# Mutating a minibinder against a DUF6457 domain-containing protein

The target is a DUF6457 domain-containing protein from Actinomycetaceae.

Target sequence: MAANNKKDDPEKMAQMHRWLTDVREQLQLEDNPLETVESELLSLIGTVAHGPSRPGAPLTAFLTGYACGQGADAKEIISQLQDLAENWQA

Starting binder: MSKEKISKILKILIKIFEKGNEQILKAGAKFAFLMGAAANGGLTPEQIKKALKLFAKFVKEVLKDDDDDSDDDIMELVEELEKVLDEDS

Co-folded model of the target and the binder:
């Protein structure tokens, strides 16, 4: 019926999620910490990558994950980092 | 895992993120977030190695679907990453 010409088809998204599940299992993470903050994290990554530093974006994500593992509120940390990245001046 | 090896791995990852398309960047960020969350519980060198190999495999899969001229440069970086990861054996 429908021709699927879209670049972001559901099969590719499902592949990424299966891969992330394998990563979580390898790291022995019982919960999925991305589940509640994925959209906010991706927005932050875009802001960092297109503003301060493209390779800095995954490094920022690492630091956010580390802080969350120490008990920080993930959405609050991401919001604070979003403000920092938006206001950063070279 | 030595500080020199960690530094070399990080340099390769930075180049992959610099050169990679948006899909590689987004997957890399999600991967890095999970690594950071897991790091508080202590990551063994083996866990780090296996997780980075999963990332390398994913980048290769992304490159199979992409007809970009930069794919050869990124493929070389991914293969270099795999070689560095295997130097412990």
């Amino acid at each position: 019926m429908a021709a699927n010409n879209k670049k972001d088809d559901p099969e590719k998204m499902a592949q990424m999620h299966r891969w992330l599940t394998d990563v979580r299992e390898q790291l022995q993470l019982e919960d999925n910490p991305l589940e509640t903050v994925e959209s906010e994290l991706l927005s932050l990554i875009g802001t960092v990558a297109h503003g301060p530093s493209r390779p800095g974006a995954p490094l920022t994500a690492f630091l956010t994950g580390y802080a969350c593992g120490q008990g920080a509120d993930a959405k609050e940390i991401i919001s604070q980092l979003q403000d920092l990245a938006e206001n950063w001046q070279a | 895992m030595s500080k020199e090896k960690i530094s070399k791995i990080l340099k390769i990852l930075i180049k992959i993120f610099e050169k990679g398309n948006e899909q590689i960047l987004k997957a890399g960020a999600k991967f890095a977030f999970l690594m950071g969350a897991a790091a508080n519980g202590g990551l063994t060198p083996e866990q780090i190695k296996k997780a980075l190999k999963l990332f390398a495999k994913f980048v290769k899969e992304v490159l199979k679907d992409d007809d970009d001229d930069s794919d050869d440069d990124i493929m070389e970086l991914v293969e270099e990453l795999e070689k560095v990861l295997d130097e412990d054996s």

Every structure and binding outcome here is a prediction from a modeled interface, not a measurement.

## K30L

K30L in the binder strengthens predicted binding over the starting design. On binder helix 2, K30 forms a salt bridge with target E38, but its other partners, M16, L20, L34 and L42, are hydrophobic. Leucine gives up the salt bridge, keeps all these neighbors and adds target L41. This patch probably suits a nonpolar side chain better than a charge, even a paired one. The variant becomes the reference.

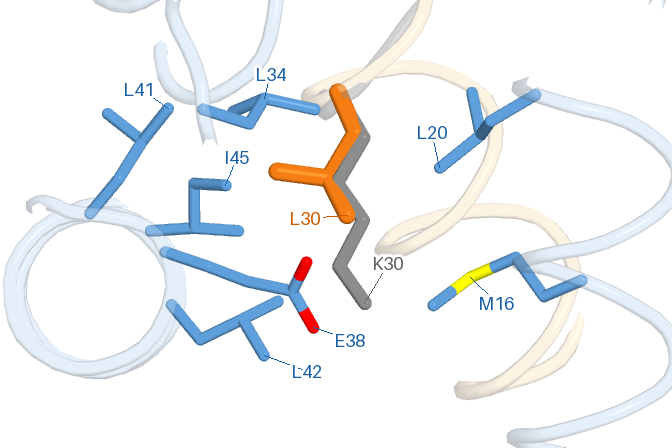
K30L, with the old side chain in gray, the new one in orange and target residues, including M16, L20, E38, L41 and L42, in blue. In every panel, a dashed line is a polar contact in that particular model; only those that persist from model to model count as bonds in the text.

## F17N/L25S/L43V/L54V

The expected effect of F17N/L25S/L43V/L54V is much weaker binding. In the binder, N17 on helix 1 loses target P55 and a backbone hydrogen bond to R54, while S25 on helix 2 lets go of R54 and P58. V54 on helix 3 keeps target W19 but loses D22, V23 and Q26. Loop residue V43 gains firmer contact with target L27, apparently too little to offset the lost packing. The reference stands.

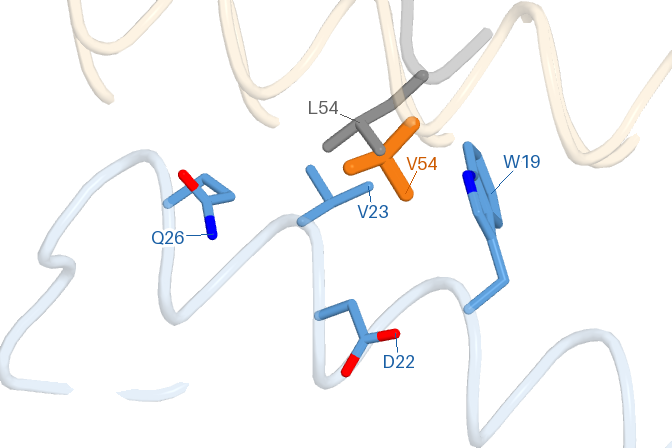
L54V beside target W19, D22, V23 and Q26.

## G28I/L54G

If G28I/L54G is introduced, the prediction is impaired binding. On binder helix 2, I28 only grazes target P58, as glycine does. Removing the binder's L54 side chain costs contact with target D22, V23 and Q26, and the backbone hydrogen bond to W19 goes too. That loss is a plausible cause, though neither mutation is tested alone. Both are dropped.

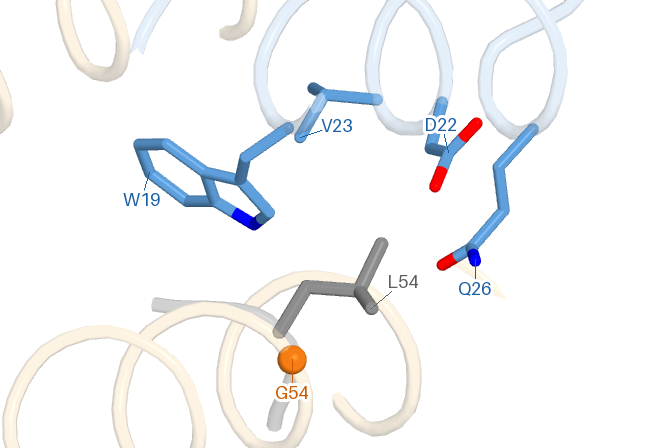
L54G with target W19, D22, V23 and Q26.

## A29G/N40A

Modeling suggests that, with A29G/N40A, the binder gains affinity. Both sites lie on helix 2. G29 only brushes target I45 and P58, which alanine contacts steadily, and A40 stays against target Y66 and G69 without asparagine's hydrogen bond to the Y66 backbone. Elsewhere, binder L25 trades target P58 for A49, and binder A39 gains F62. Smaller residues may let the helix settle differently, but the contacts offer no clear explanation. Both mutations join the reference.

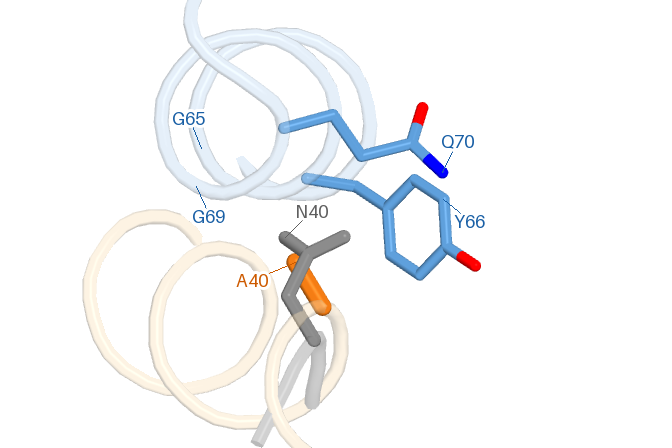
N40A near target G65, Y66, G69 and Q70.

## K26L/F33K/L34G/L54E

The K26L/F33K/L34G/L54E variant is predicted to be a far weaker binder than the reference. Midway along binder helix 2, K33 brings a charge among nonpolar residues and loses target P33, T64 and G65. G34 gives up leucine's broad contact around target L20, V23 and R24, and binder E54 only skims W19 and Q26. Although binder L26 adds target I45, the loss of hydrophobic packing probably dominates. Nothing is kept.

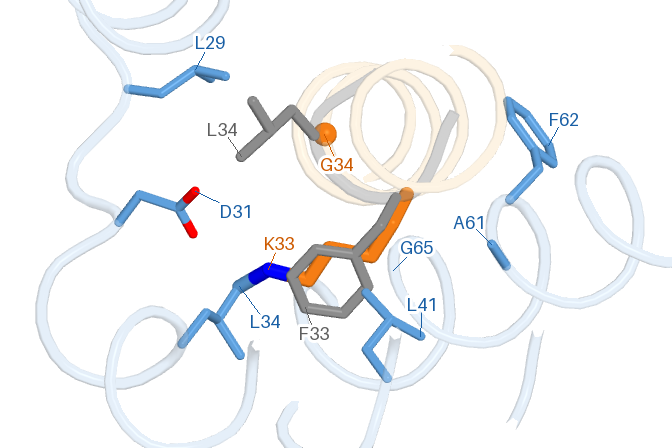
F33K and L34G among target L29, L34, L41, A61 and G65.

## D73E

D73E in the binder leaves predicted binding essentially as it is. This helix 4 position keeps its negative charge and has no lasting contact with the target in either form. The reference is unchanged.

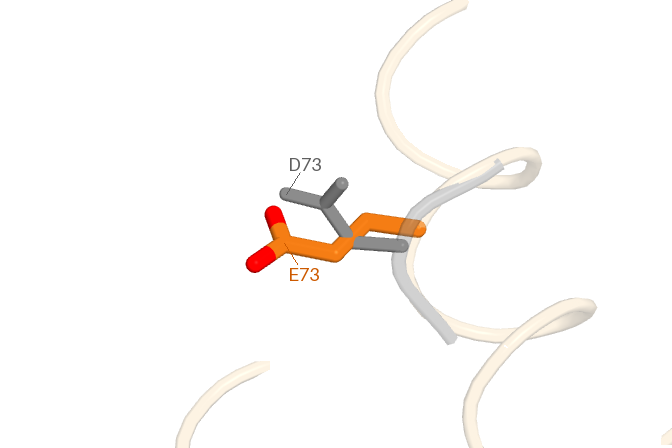
D73E, with no target residue close enough to draw.

## A32M/A37Y/D65Q/D73E

The expected effect of A32M/A37Y/D65Q/D73E is stronger binding. On binder helix 2, Y37 preserves the backbone hydrogen bond with target G65 and extends to L29, P33, C68 and G69. M32 sets a longer nonpolar side chain against the same target P58 and F62. Binder Q65, on helix 3, only grazes target Q15, and E73 stays clear of the interface. Fuller packing at 32 and 37 is a reasonable explanation, though neither can be credited alone. All four mutations enter the reference.

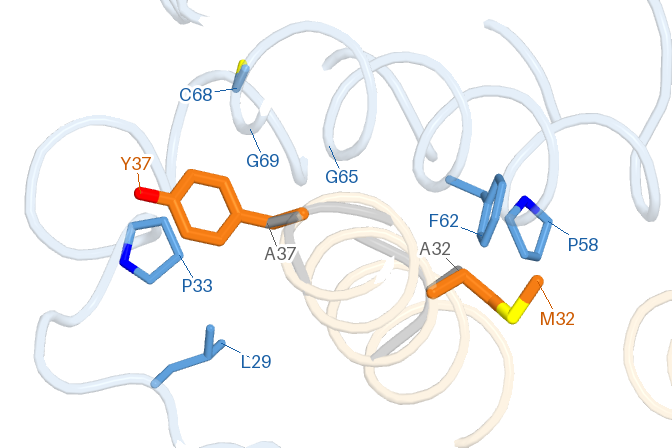
A37Y and A32M with target L29, P33, P58, F62, G65, C68 and G69.

## I14A/A27L/M32A/L54A

With I14A/A27L/M32A/L54A, the computed verdict is a large impairment. Alanine at binder position 14, on helix 1, loses target L59 and most contact with P55. At 54 it keeps the backbone hydrogen bond to target W19 but loses V23 and Q26. Binder A32 still meets target P58 and F62, and binder L27 adds W19. Shortening several hydrophobic side chains probably costs more than that addition supplies, and the reference stays.

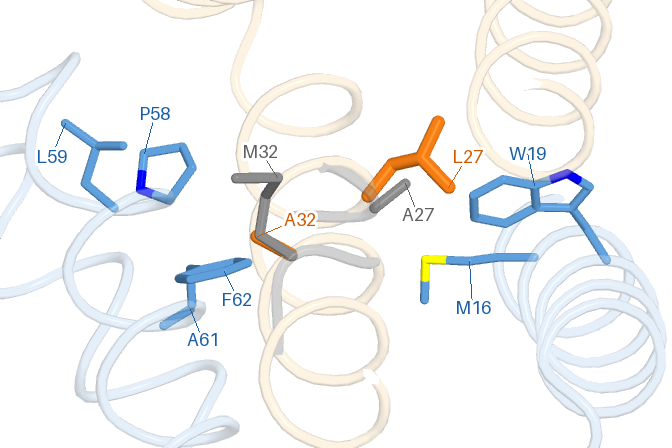
M32A and A27L near target M16, W19, P58 and F62.

## L30F/F31L/G36M/Y37A

Modeling suggests that L30F/F31L/G36M/Y37A, all on helix 2, costs the binder much of its affinity. F30 has the same partners as leucine, and M36 gains firmer contact with target F62, G65 and Y66. However, L31 scarcely reaches target W19 and V23, and A37 loses target L29, C68 and G69. Removing the aromatic rings at 31 and 37 may leave gaps, or the new bulk may crowd the helix. The variant is set aside.

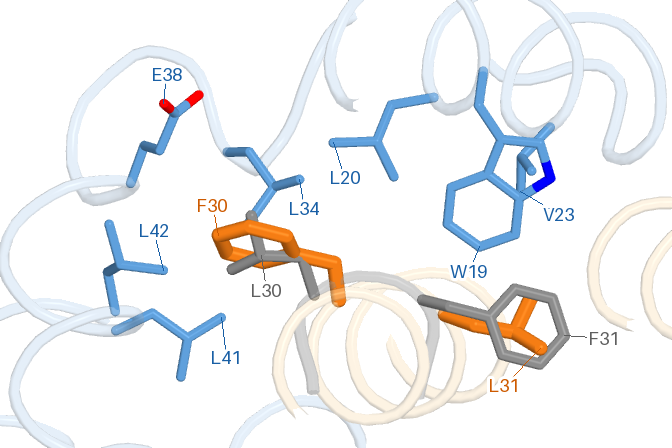
L30F and F31L among target W19, L20, V23, L34, L41 and L42.

## K26I

The K26I variant is about equal to the reference in predicted binding. Lysine and isoleucine at this helix 2 site both rest against target L42, which suggests that the contact needs no charge. K26 is retained.

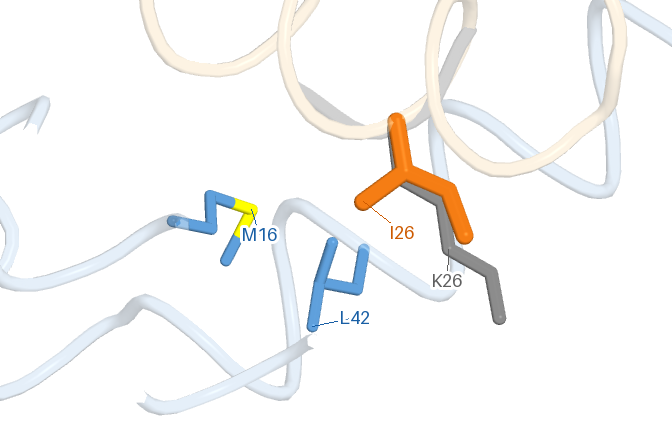
K26I beside target M16 and L42.

## G20S/G29D/L43K/F55I

G20S/G29D/L43K/F55I in the binder greatly weakens predicted binding. D29 places a carboxylate against hydrophobic target I45, probably a poor match. Loop residue S20 loses its backbone hydrogen bond to target R54, as do binder F17 and E18, perhaps because glycine permits a turn that serine disfavors. Binder K43 gains hydrogen bonds to the target backbone at L27 and Q28, and I55 keeps contact with target W19, but these do not rescue the variant. It is discarded.

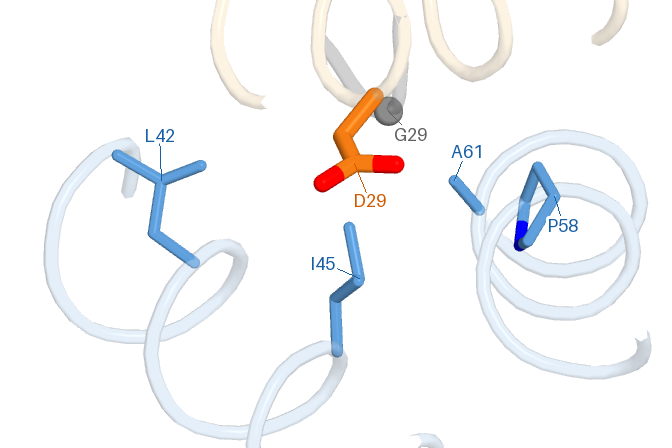
G29D near target L42, I45, P58 and A61.

## F58Y

With F58Y, binding is expected to get neither stronger nor weaker. Tyrosine on binder helix 3 loses target Q15 but keeps an aromatic ring against M16 and W19, which seems sufficient. The reference keeps F58.

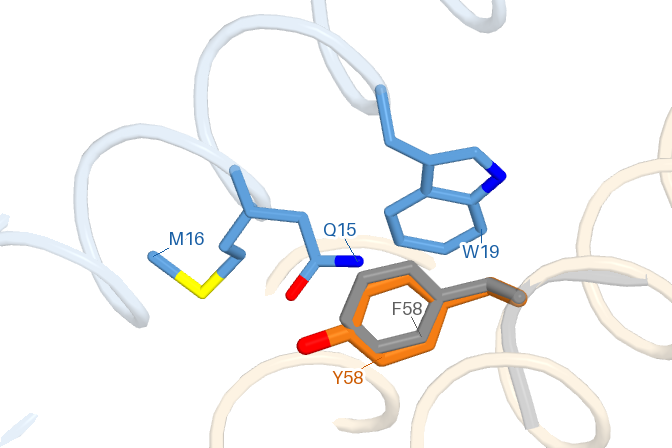
F58Y beside target Q15, M16 and W19.

## D71N

If D71N is introduced, the prediction is no appreciable change. It removes a charge from binder helix 4, where neither residue steadily touches the target. It is not carried forward.

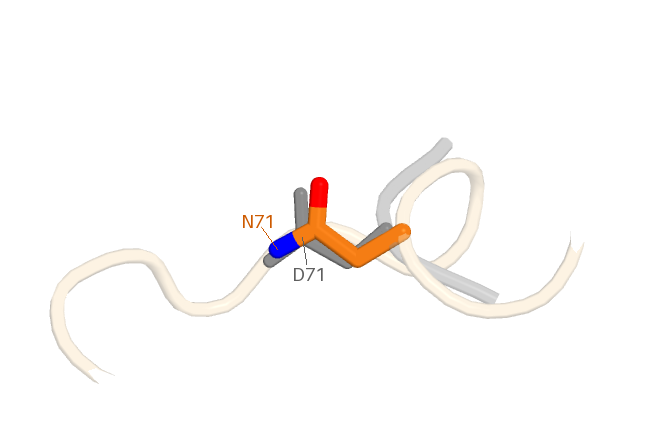
D71N, with no target residue near enough to show.

## I14M/F58P

Modeling suggests a large loss of affinity with I14M/F58P. Binder M14 meets target P55 and L59, as isoleucine does. Proline at binder position 58 keeps target W19 but loses Q15 and M16. It also lacks the backbone NH used in helical hydrogen bonding and may distort helix 3, making it the likelier cause. Neither mutation is kept.

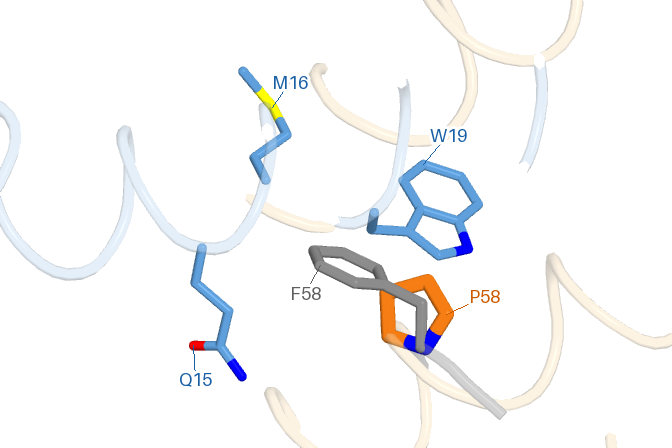
F58P with target Q15, M16 and W19.

## K19L

The K19L variant is predicted to bind much as the reference does. Neither side chain at this helix 1 position makes lasting contact with the target, so the extra hydrophobicity apparently has nothing to act on. K19 stays.

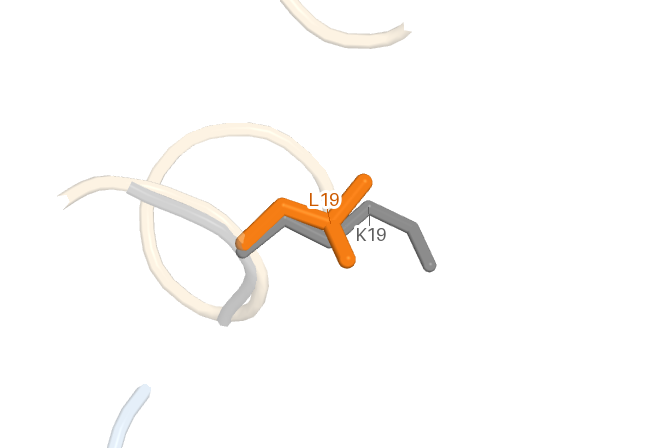
K19L, with no target residue within drawing distance.

## F17L/M32Y/L34I/F58M

F17L/M32Y/L34I/F58M in the binder sharply weakens predicted binding. L17 keeps its backbone hydrogen bond to target R54 but loses P55, and M58 loses target Q15 and M16. Binder I34 exchanges target V23 and P33 for L20, while Y32 brings a bulkier group to target P58 and F62. All the replacements are largely nonpolar, so side-chain shape probably matters as well as hydrophobicity. The reference stands.

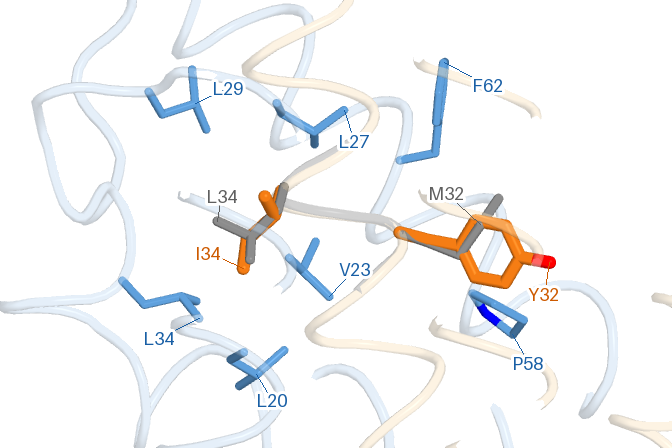
L34I and M32Y among target L20, V23, L34, P58 and F62.

## E22D

The expected effect of E22D is that binding stays about the same. At the start of binder helix 2, the shorter aspartate loses a hydrogen bond to target H50 but keeps the salt bridge with R54, suggesting that the H50 bond is dispensable. E22 is retained.

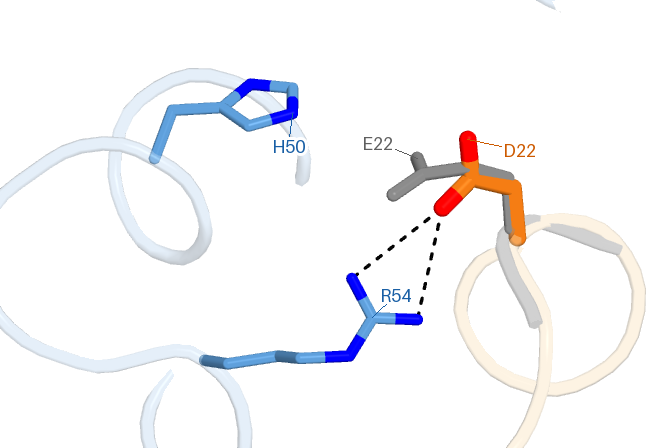
E22D beside target H50 and R54.

## The final design

The best design carries A29G/K30L/A32M/A37Y/N40A/D65Q/D73E. It is predicted to bind far better than the starting binder, with a confidently modeled interface.

Final binder: MSKEKISKILKILIKIFEKGNEQILKAGGLFMFLMGYAAAGGLTPEQIKKALKLFAKFVKEVLKQDDDDSDDEIMELVEELEKVLDEDS

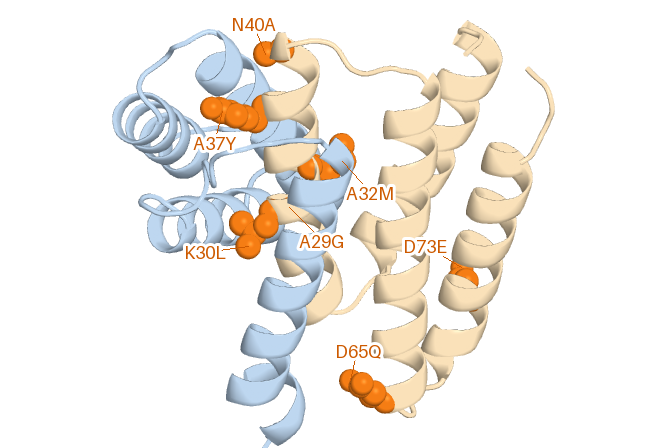
The whole final complex, with the target in pale blue, the binder in pale orange and side chains that differ from the start as orange spheres.

## What this target wants from a binder

The predictions favor a closely fitted hydrophobic face on binder helix 2. The clearest evidence is at position 30, where leucine outperforms a salt-bridging lysine among target M16, L20, L34 and L42. Evidence for the rest of this face comes from combined mutations. It favors aromatic F31, F33 and Y37, aliphatic L34, flexible M32, and small residues at 29 and 40.

On one flank, the favored designs set binder L54 against target V23 and Q26, and an aromatic ring at 58, either phenylalanine or tyrosine, against target M16 and W19. Every variant replacing L54 fares worse, though each carries other mutations. On the other flank, binder I14 and F17 cover target P55, while the backbone around binder G20 and an acidic residue at 22 hold target R54.

The predictions argue against charges at binder positions 29, 30 and 33, proline in helix 3, and trimming or reshaping several large nonpolar side chains at once. The single mutations tried at binder positions 19, 26, 71 and 73, at the edge of the interface or away from it, make little predicted difference.